# Edits to a minibinder against a bacterial CoA pyrophosphatase

An exposed β-strand poses a double chemical problem for a binder. Its backbone polar groups need hydrogen-bond partners to replace water, while its side chains need surfaces of matching shape and charge. The site on this bacterial CoA pyrophosphatase combines such a strand, rich in aromatic residues, with neighboring loops. All structures and outcomes described here are computational predictions that have not been checked by experiment.

Target sequence: MTEQQLATALANHKYQPLFFPGGVRAAVLCPLFIHEDEAHLLLIKRSQELRHHKGEISFPGGVKDGHDNSLLDTCLRETEEEVGIRSEDITIIGRLDEVNTTTGFLVSPFLGLIPHPYPFQLNSGEVEHLITVPIAKFAETSCQYEFYYFNGRRLIPLIAYRIDNQIIWGATARVIEKLVAMLRKCQLLTGAA

Starting binder, 63 residues: MKRYTKEELLNMSAEEARKLIKEAKKYNANHSKEEVIASGLEYVPGPDGKGLAKFSKSKKDLQ

Backbone model:
Amino acid sequence: MTEQQLATALANHKYQPLFFPGGVRAAVLCPLFIHEDEAHLLLIKRSQELRHHKGEISFPGGVKDGHDNSLLDTCLRETEEEVGIRSEDITIIGRLDEVNTTTGFLVSPFLGLIPHPYPFQLNSGEVEHLITVPIAKFAETSCQYEFYYFNGRRLIPLIAYRIDNQIIWGATARVIEKLVAMLRKCQLLTGAA
Amino acid sequence: MKRYTKEELLNMSAEEARKLIKEAKKYNANHSKEEVIASGLEYVPGPDGKGLAKFSKSKKDLQ
């Protein structure tokens, strides 16, 4: 897989917005790089010192604030703050379908190519460390889990992934699921279904 | 710890689900990650401490 193939696939993808009235608007960057002809996804392990989401695996990103002119601005600002990737070093190649969280956020995922290697500057108050994963790994059934969230009435089944004894779930897993599905539709992944 | 099928999990009452989450949390606290994975059901402390991760396994593994 090449950067050009990935950018072409994303350029042809018509992302689906999500109707979620009253949801708090947030944006994430899905940072991508090509290494040894494989697309890799950059994720962060959230700091254990956070009040919320401590120790979770997520994309860089955050809540739109009043100084952002767009969700893209939110995405770029939060990414630079958290992992030190300068906005001019990110090539935005597309968007994925919006997802909501159990905590009331409406998340807009942006896909961006980043240089590899890159001199990251991690915000230790927010990020414990980085995780890089070949995207094809998420297509393997051996890492796929059923996640059951209790909403106060019943257990709700959702997708999850296990990577190196870490569980990726929630909005992060749903964004990854959509990315994998889009790449399969474009015949850029060959992993078992 | 008891192995649960997907059907059992989806049909639990609220009280049964709360008990299961408490049981899974205890199991996580007293066992290695490898043992928790092998049991087939892992407590995951989601935003409200109310998550479980289940392996997709064959019916043979759910005895």

In the starting model, the binder's second strand paired through K50, L52 and K54 with the backbone of target F150, Y148 and E146. Its first two helices covered target Y148, F150, L155 and P157. Each step edited the running best and was compared with it.

## The first two helices and the paired strand

Step 1, K6E/A53Q, was predicted to weaken binding. K6, in the binder's first helix, had formed a salt bridge with target E146, and glutamate put a like charge there instead. In the second strand, A53 had grazed the target, whereas glutamine found no stable contact, and the binder shifted. Repulsion is a plausible cause, though the edits were not separated.

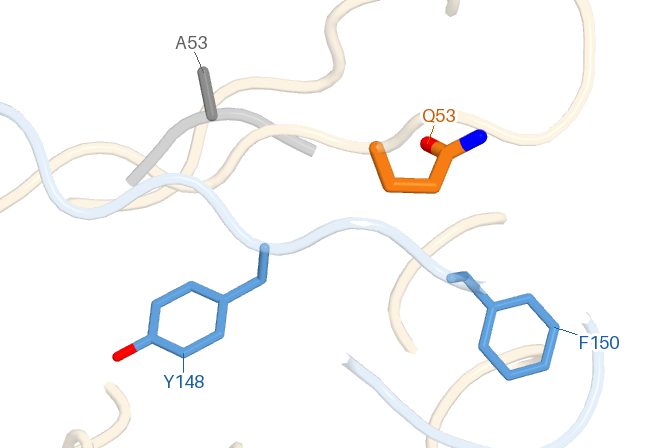
A53Q with target Y148 and F150, the old binder overlaid on the new pose; in close-ups, old side chains are gray, new ones orange and target residues blue. In every panel, a dashed line is a polar contact in that particular model; the text follows the consensus of the predictions, so the two can differ.

Step 2, L10E/K50E, left predicted binding essentially unchanged. At binder position 10, glutamate kept leucine's contact with target P157 but lost that with Y148. E50 no longer lay against target F150 but retained the backbone hydrogen bond, which needs no particular side chain. The starting design remained the running best.

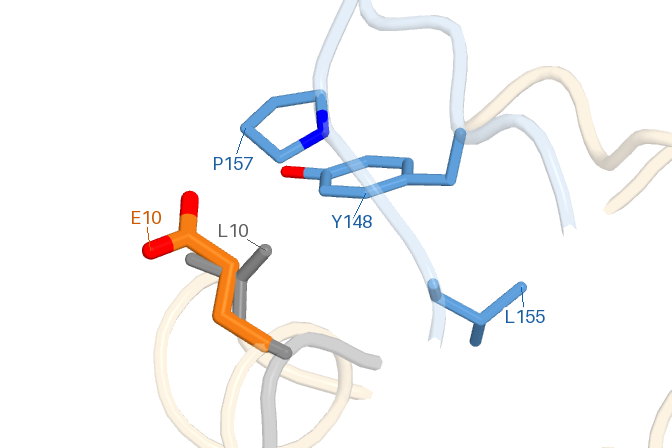
L10E with target Y148, L155 and P157.

In step 3, L9M/A17Y came out far behind in the prediction. Binder L9 had rested on target Y148 and L155, and A17, in the second helix, on F150 and L155. The variant could not be placed reliably, so its contacts are unknown. A tyrosine ring may not fit where a methyl group had sufficed.

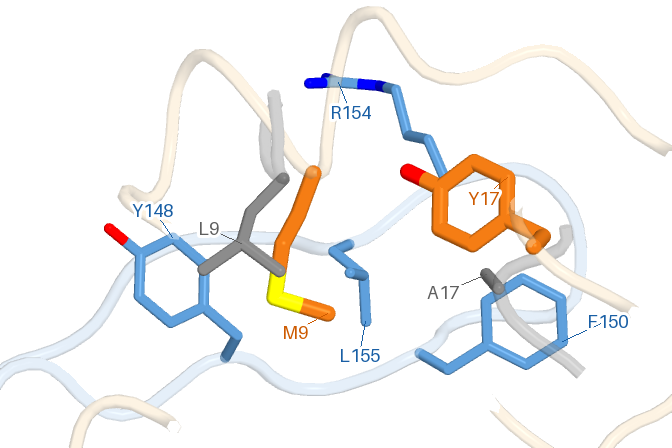
A17Y and L9M overlaid on the earlier pose, with target Y148, F150 and L155.

Step 4, A14L/A17L/R18A/E42D, was expected to hurt severely, and likewise gave no dependable pose. Binder A14, A17 and R18 had all touched target F150, while E42, in the first strand, had formed a salt bridge with target R162. Larger side chains may have crowded the helix away from F150, but no single edit can be blamed.

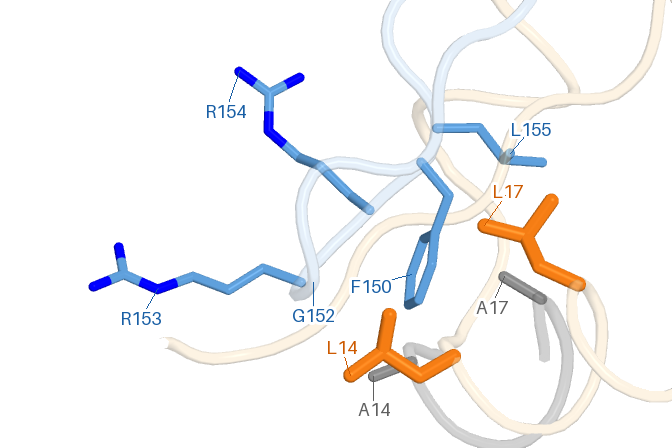
A14L and A17L overlaid on the earlier pose, with target F150, R153 and L155.

## Position 42 and the strand's surroundings

With E42D/S56Y in step 5, predicted binding was about the same, and the edits were not kept. The shorter aspartate lost the salt bridge to target R162. In the loop after the binder's second strand, tyrosine packed against and hydrogen-bonded to target E146, which serine had only brushed. Either the changes offset each other or neither mattered much.

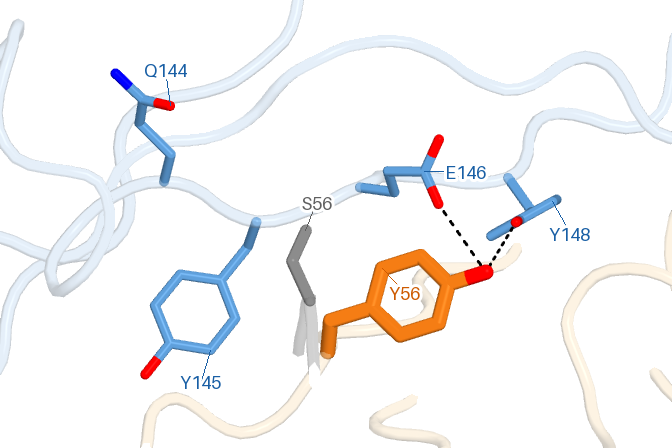
S56Y with target Q144, Y145, E146 and Y148.

Step 6, A17E/E42M, was predicted to bind much more weakly, with no reliable pose. Methionine could not form a salt bridge with target R162, and glutamate brought charge and bulk to the binder position facing target F150 and L155. Since step 5 had tolerated loss of that bridge, suspicion falls on position 17. All three replacements of A17 were larger and accompanied a loss of the pose, although none was tried alone.

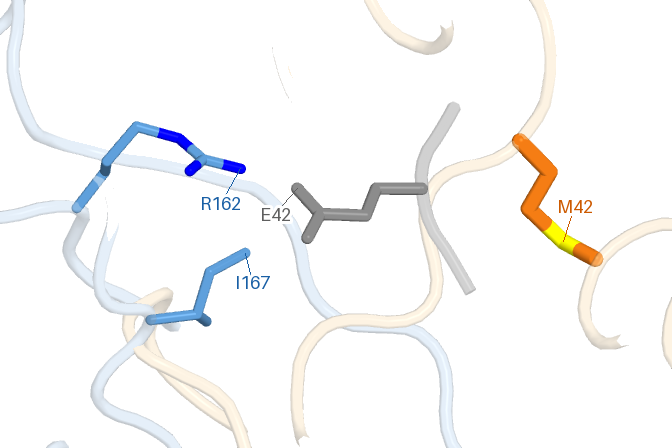
E42M overlaid on the earlier pose, with target R162 and I167.

Step 7, I21L/K54V, improved predicted binding and became the running best. Leucine in the binder's second helix packed against target F150, as isoleucine had. V54 merely grazed target F147, without lysine's contact with Y148 or its backbone bond to E146, and binder K50 lost its hold on F150. Valine favors β-strands, but the contacts do not explain the gain.

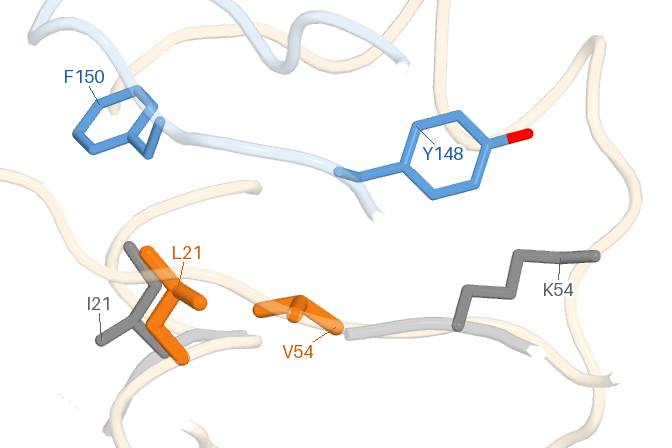
K54V and I21L with target Y148 and F150, the old binder overlaid on the new pose.

## The length of the second strand

In step 8, R18E/K50Y/F55K/S56R came out ahead in the prediction and was carried forward. Binder E18 still lay against target F150, and Y50 restored both the packing and the backbone bond there. At the strand's other end, where contacts had been faint, binder K55 settled against target S142 and Y145. Binder R56 packed on target Q144 and Y145 and hydrogen-bonded to the Q144 backbone.

The pose shifted, bringing binder D48 into a backbone bond with target T102 but also near the like charge of E56. A longer strand pairing, secured at both ends, probably outweighed that cost, though the credit belongs to the edits as a group.

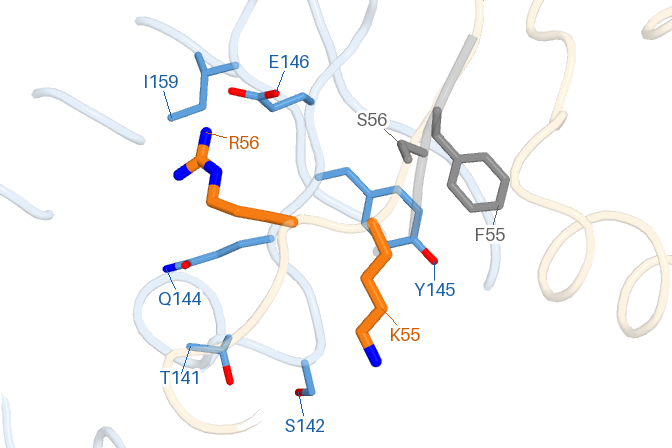
S56R and F55K with target S142, Q144 and Y145, the old binder overlaid on the new pose.

Step 9, I37L/L52I, reduced predicted binding. In the binder's third helix, I37 had packed against target R162, which leucine scarcely reached. In the strand, I52 kept leucine's backbone bond to target Y148. The visible loss was thus at position 37, suggesting that branching matters even between isomers, though an effect of L52I cannot be excluded.

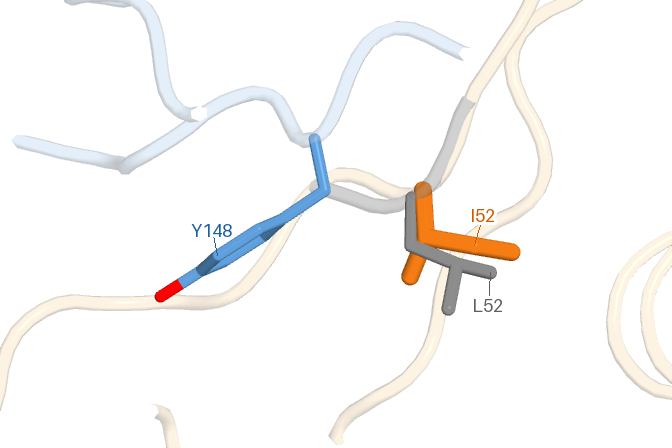
L52I with target Y148.

Step 10, V44I/Y50L/V54L/R56W, was predicted to weaken binding greatly. Binder positions 50, 54 and 56 had by now been making backbone bonds to target F150, E146 and Q144, and all were lost as the pose moved. L50 met target N151 instead, L54 lay on F147 and I167, and W56 only skimmed Y145. In the first strand, I44 kept target I167 but lost F147. The added hydrophobic bulk apparently could not make up for the disrupted pairing.

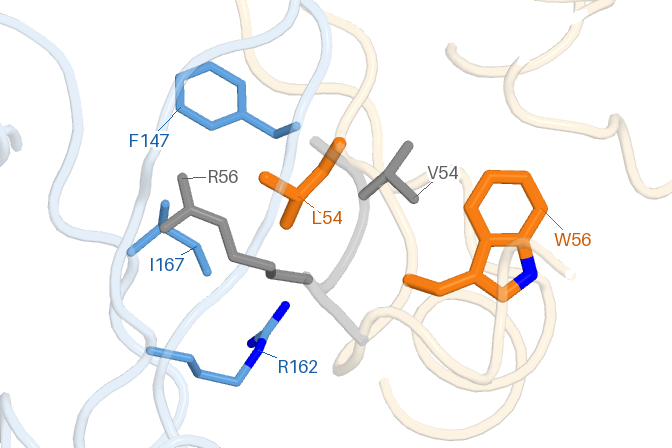
V54L and R56W with target F147, R162 and I167, the old binder overlaid on the new pose.

## The hairpin turn and the flanking surfaces

Step 11, P45A/P47Y, was predicted to strengthen binding and gave a new running best. Binder A45 lightly touched target W169, where proline had made no lasting contact. In the turn between the binder's strands, Y47 kept proline's packing against target H52 and H53, added T103, and made a backbone hydrogen bond to E56. Binder D48 no longer sat near that acid, V44 reached target W169, and R56 gained a salt bridge with target E146. Removing the prolines, which lack an amide hydrogen and restrict the backbone, may have let the turn settle.

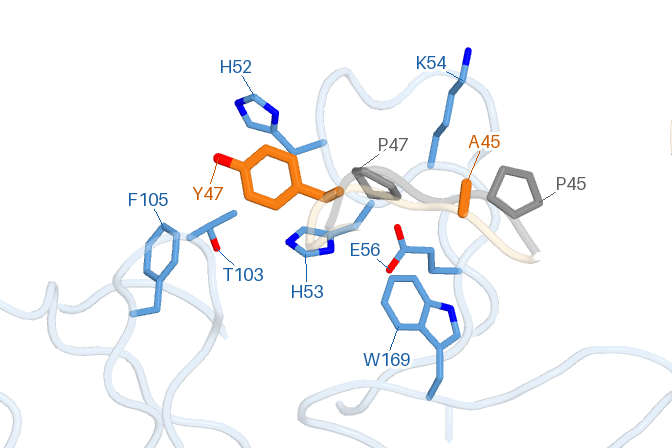
P47Y and P45A with target H52, H53, E56, T103 and W169.

For L21Q/G46A in step 12, predicted binding was sharply reduced. Binder Q21 still touched target F150, but offered the ring a more polar partner. A46 lost glycine's slight contacts with target E56 and W169, and binder A14 lost its backbone bond to target R153. Either poorer cover of F150 or a strained hairpin could be responsible.

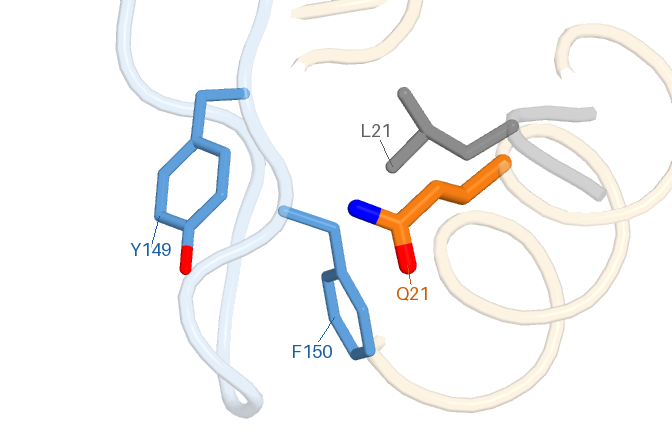
L21Q with target Y149 and F150, the old binder overlaid on the new pose.

Step 13, A14M/Y47S, came out level in the prediction and was not adopted. Binder M14 packed against target R153 but lost alanine's backbone bond to it. S47 gave up target H52 and T103, kept H53 and the backbone bond to E56, and added a hydrogen bond to the H53 backbone. This suggests that the gain in step 11 owed more to the backbone than to the tyrosine ring.

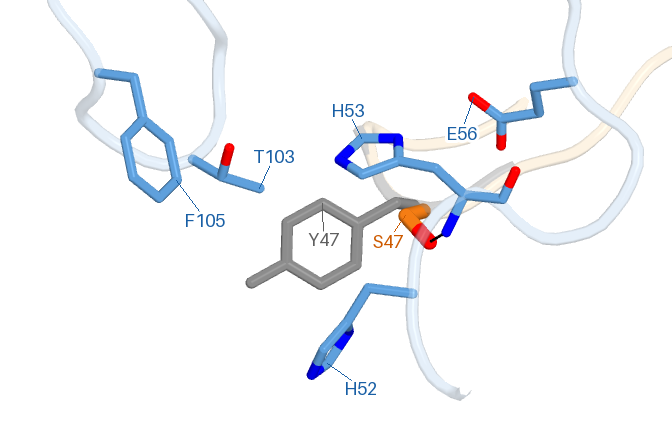
Y47S with target H52, H53, E56 and T103.

Step 14, K33I/A53F, was expected to hurt badly. K33, in the binder's third helix, had packed against target N165 and hydrogen-bonded to its backbone, despite the like charge of nearby R162. Isoleucine made no stable contact, and binder I37 also lost N165. F53 reached target Y145, A160 and R162 in addition to alanine's partner, I167, so more contact did not mean a better fit. As in step 1, a larger residue at position 53 may have wedged the surfaces apart.

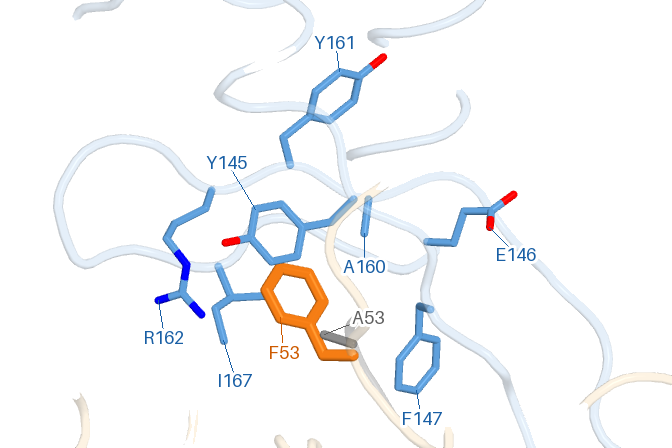
A53F with target Y145, A160, R162 and I167.

In step 15, L9I/L10N/I37Q/K55W was predicted to bind far more weakly, and no trustworthy pose emerged. The edits altered the binder leucines covering target Y148, L155 and P157, the isoleucine on target R162 and N165, and the lysine on target S142 and Y145. With several patches disturbed together, the cause cannot be located.

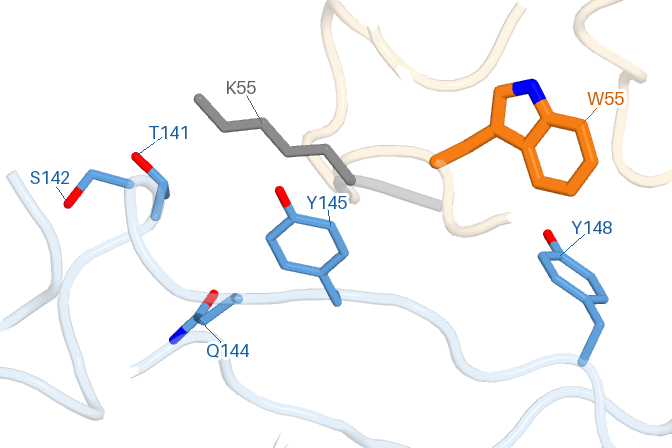
K55W overlaid on the earlier pose, with target S142, Q144 and Y145.

Step 16, L21T/G49I, fell well behind in the prediction. Binder T21 still touched target F150, and I49 packed against target Y149, which glycine had only grazed. However, binder K6, A14 and I37 lost contacts with target Y148, R153 and N165, respectively. As in step 12, a more polar residue at position 21 came with the loss of a hairpin glycine, leaving the two explanations unresolved.

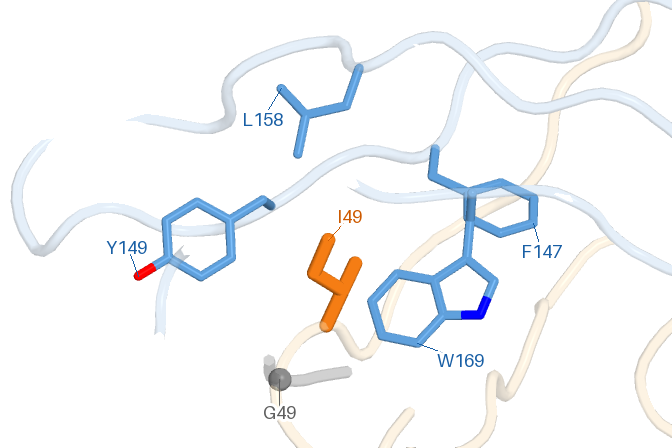
G49I with target F147, Y149 and W169.

## The interface as a whole

The best design overall came from step 11 and carried R18E/I21L/P45A/P47Y/K50Y/K54V/F55K/S56R. It had a confidently modelled interface and was predicted to bind much more tightly than the starting design.

Final binder: MKRYTKEELLNMSAEEAEKLLKEAKKYNANHSKEEVIASGLEYVAGYDGYGLAVKRKSKKDLQ

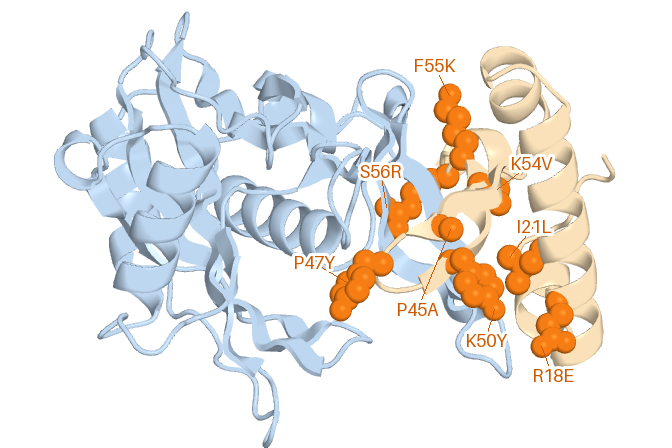
The final complex, with the target pale blue, the binder pale orange and side chains that differ from the start as orange spheres.

The predictions favor, above all, an extended strand pairing, with binder Y50, L52, V54 and R56 bonded to the backbone of target F150, Y148, E146 and Q144. They favor nonpolar cover of target Y148, F150 and L155 by binder L9, A17 and L21, with the ring of Y50 also on F150. Around this core, the favored design placed positive side chains at binder positions 6 and 56 beside target E146, a lysine at 33 and an isoleucine at 37 against target N165, and a valine at 44 on target F147, I167 and W169. The turn fared best without its prolines, with either tyrosine or serine at position 47.

Although the evidence comes from combined edits, the predictions argue against enlarging binder A17 or A53, replacing G46 or G49, making position 21 polar, placing an acid at position 6, or trading backbone pairing for hydrophobic bulk.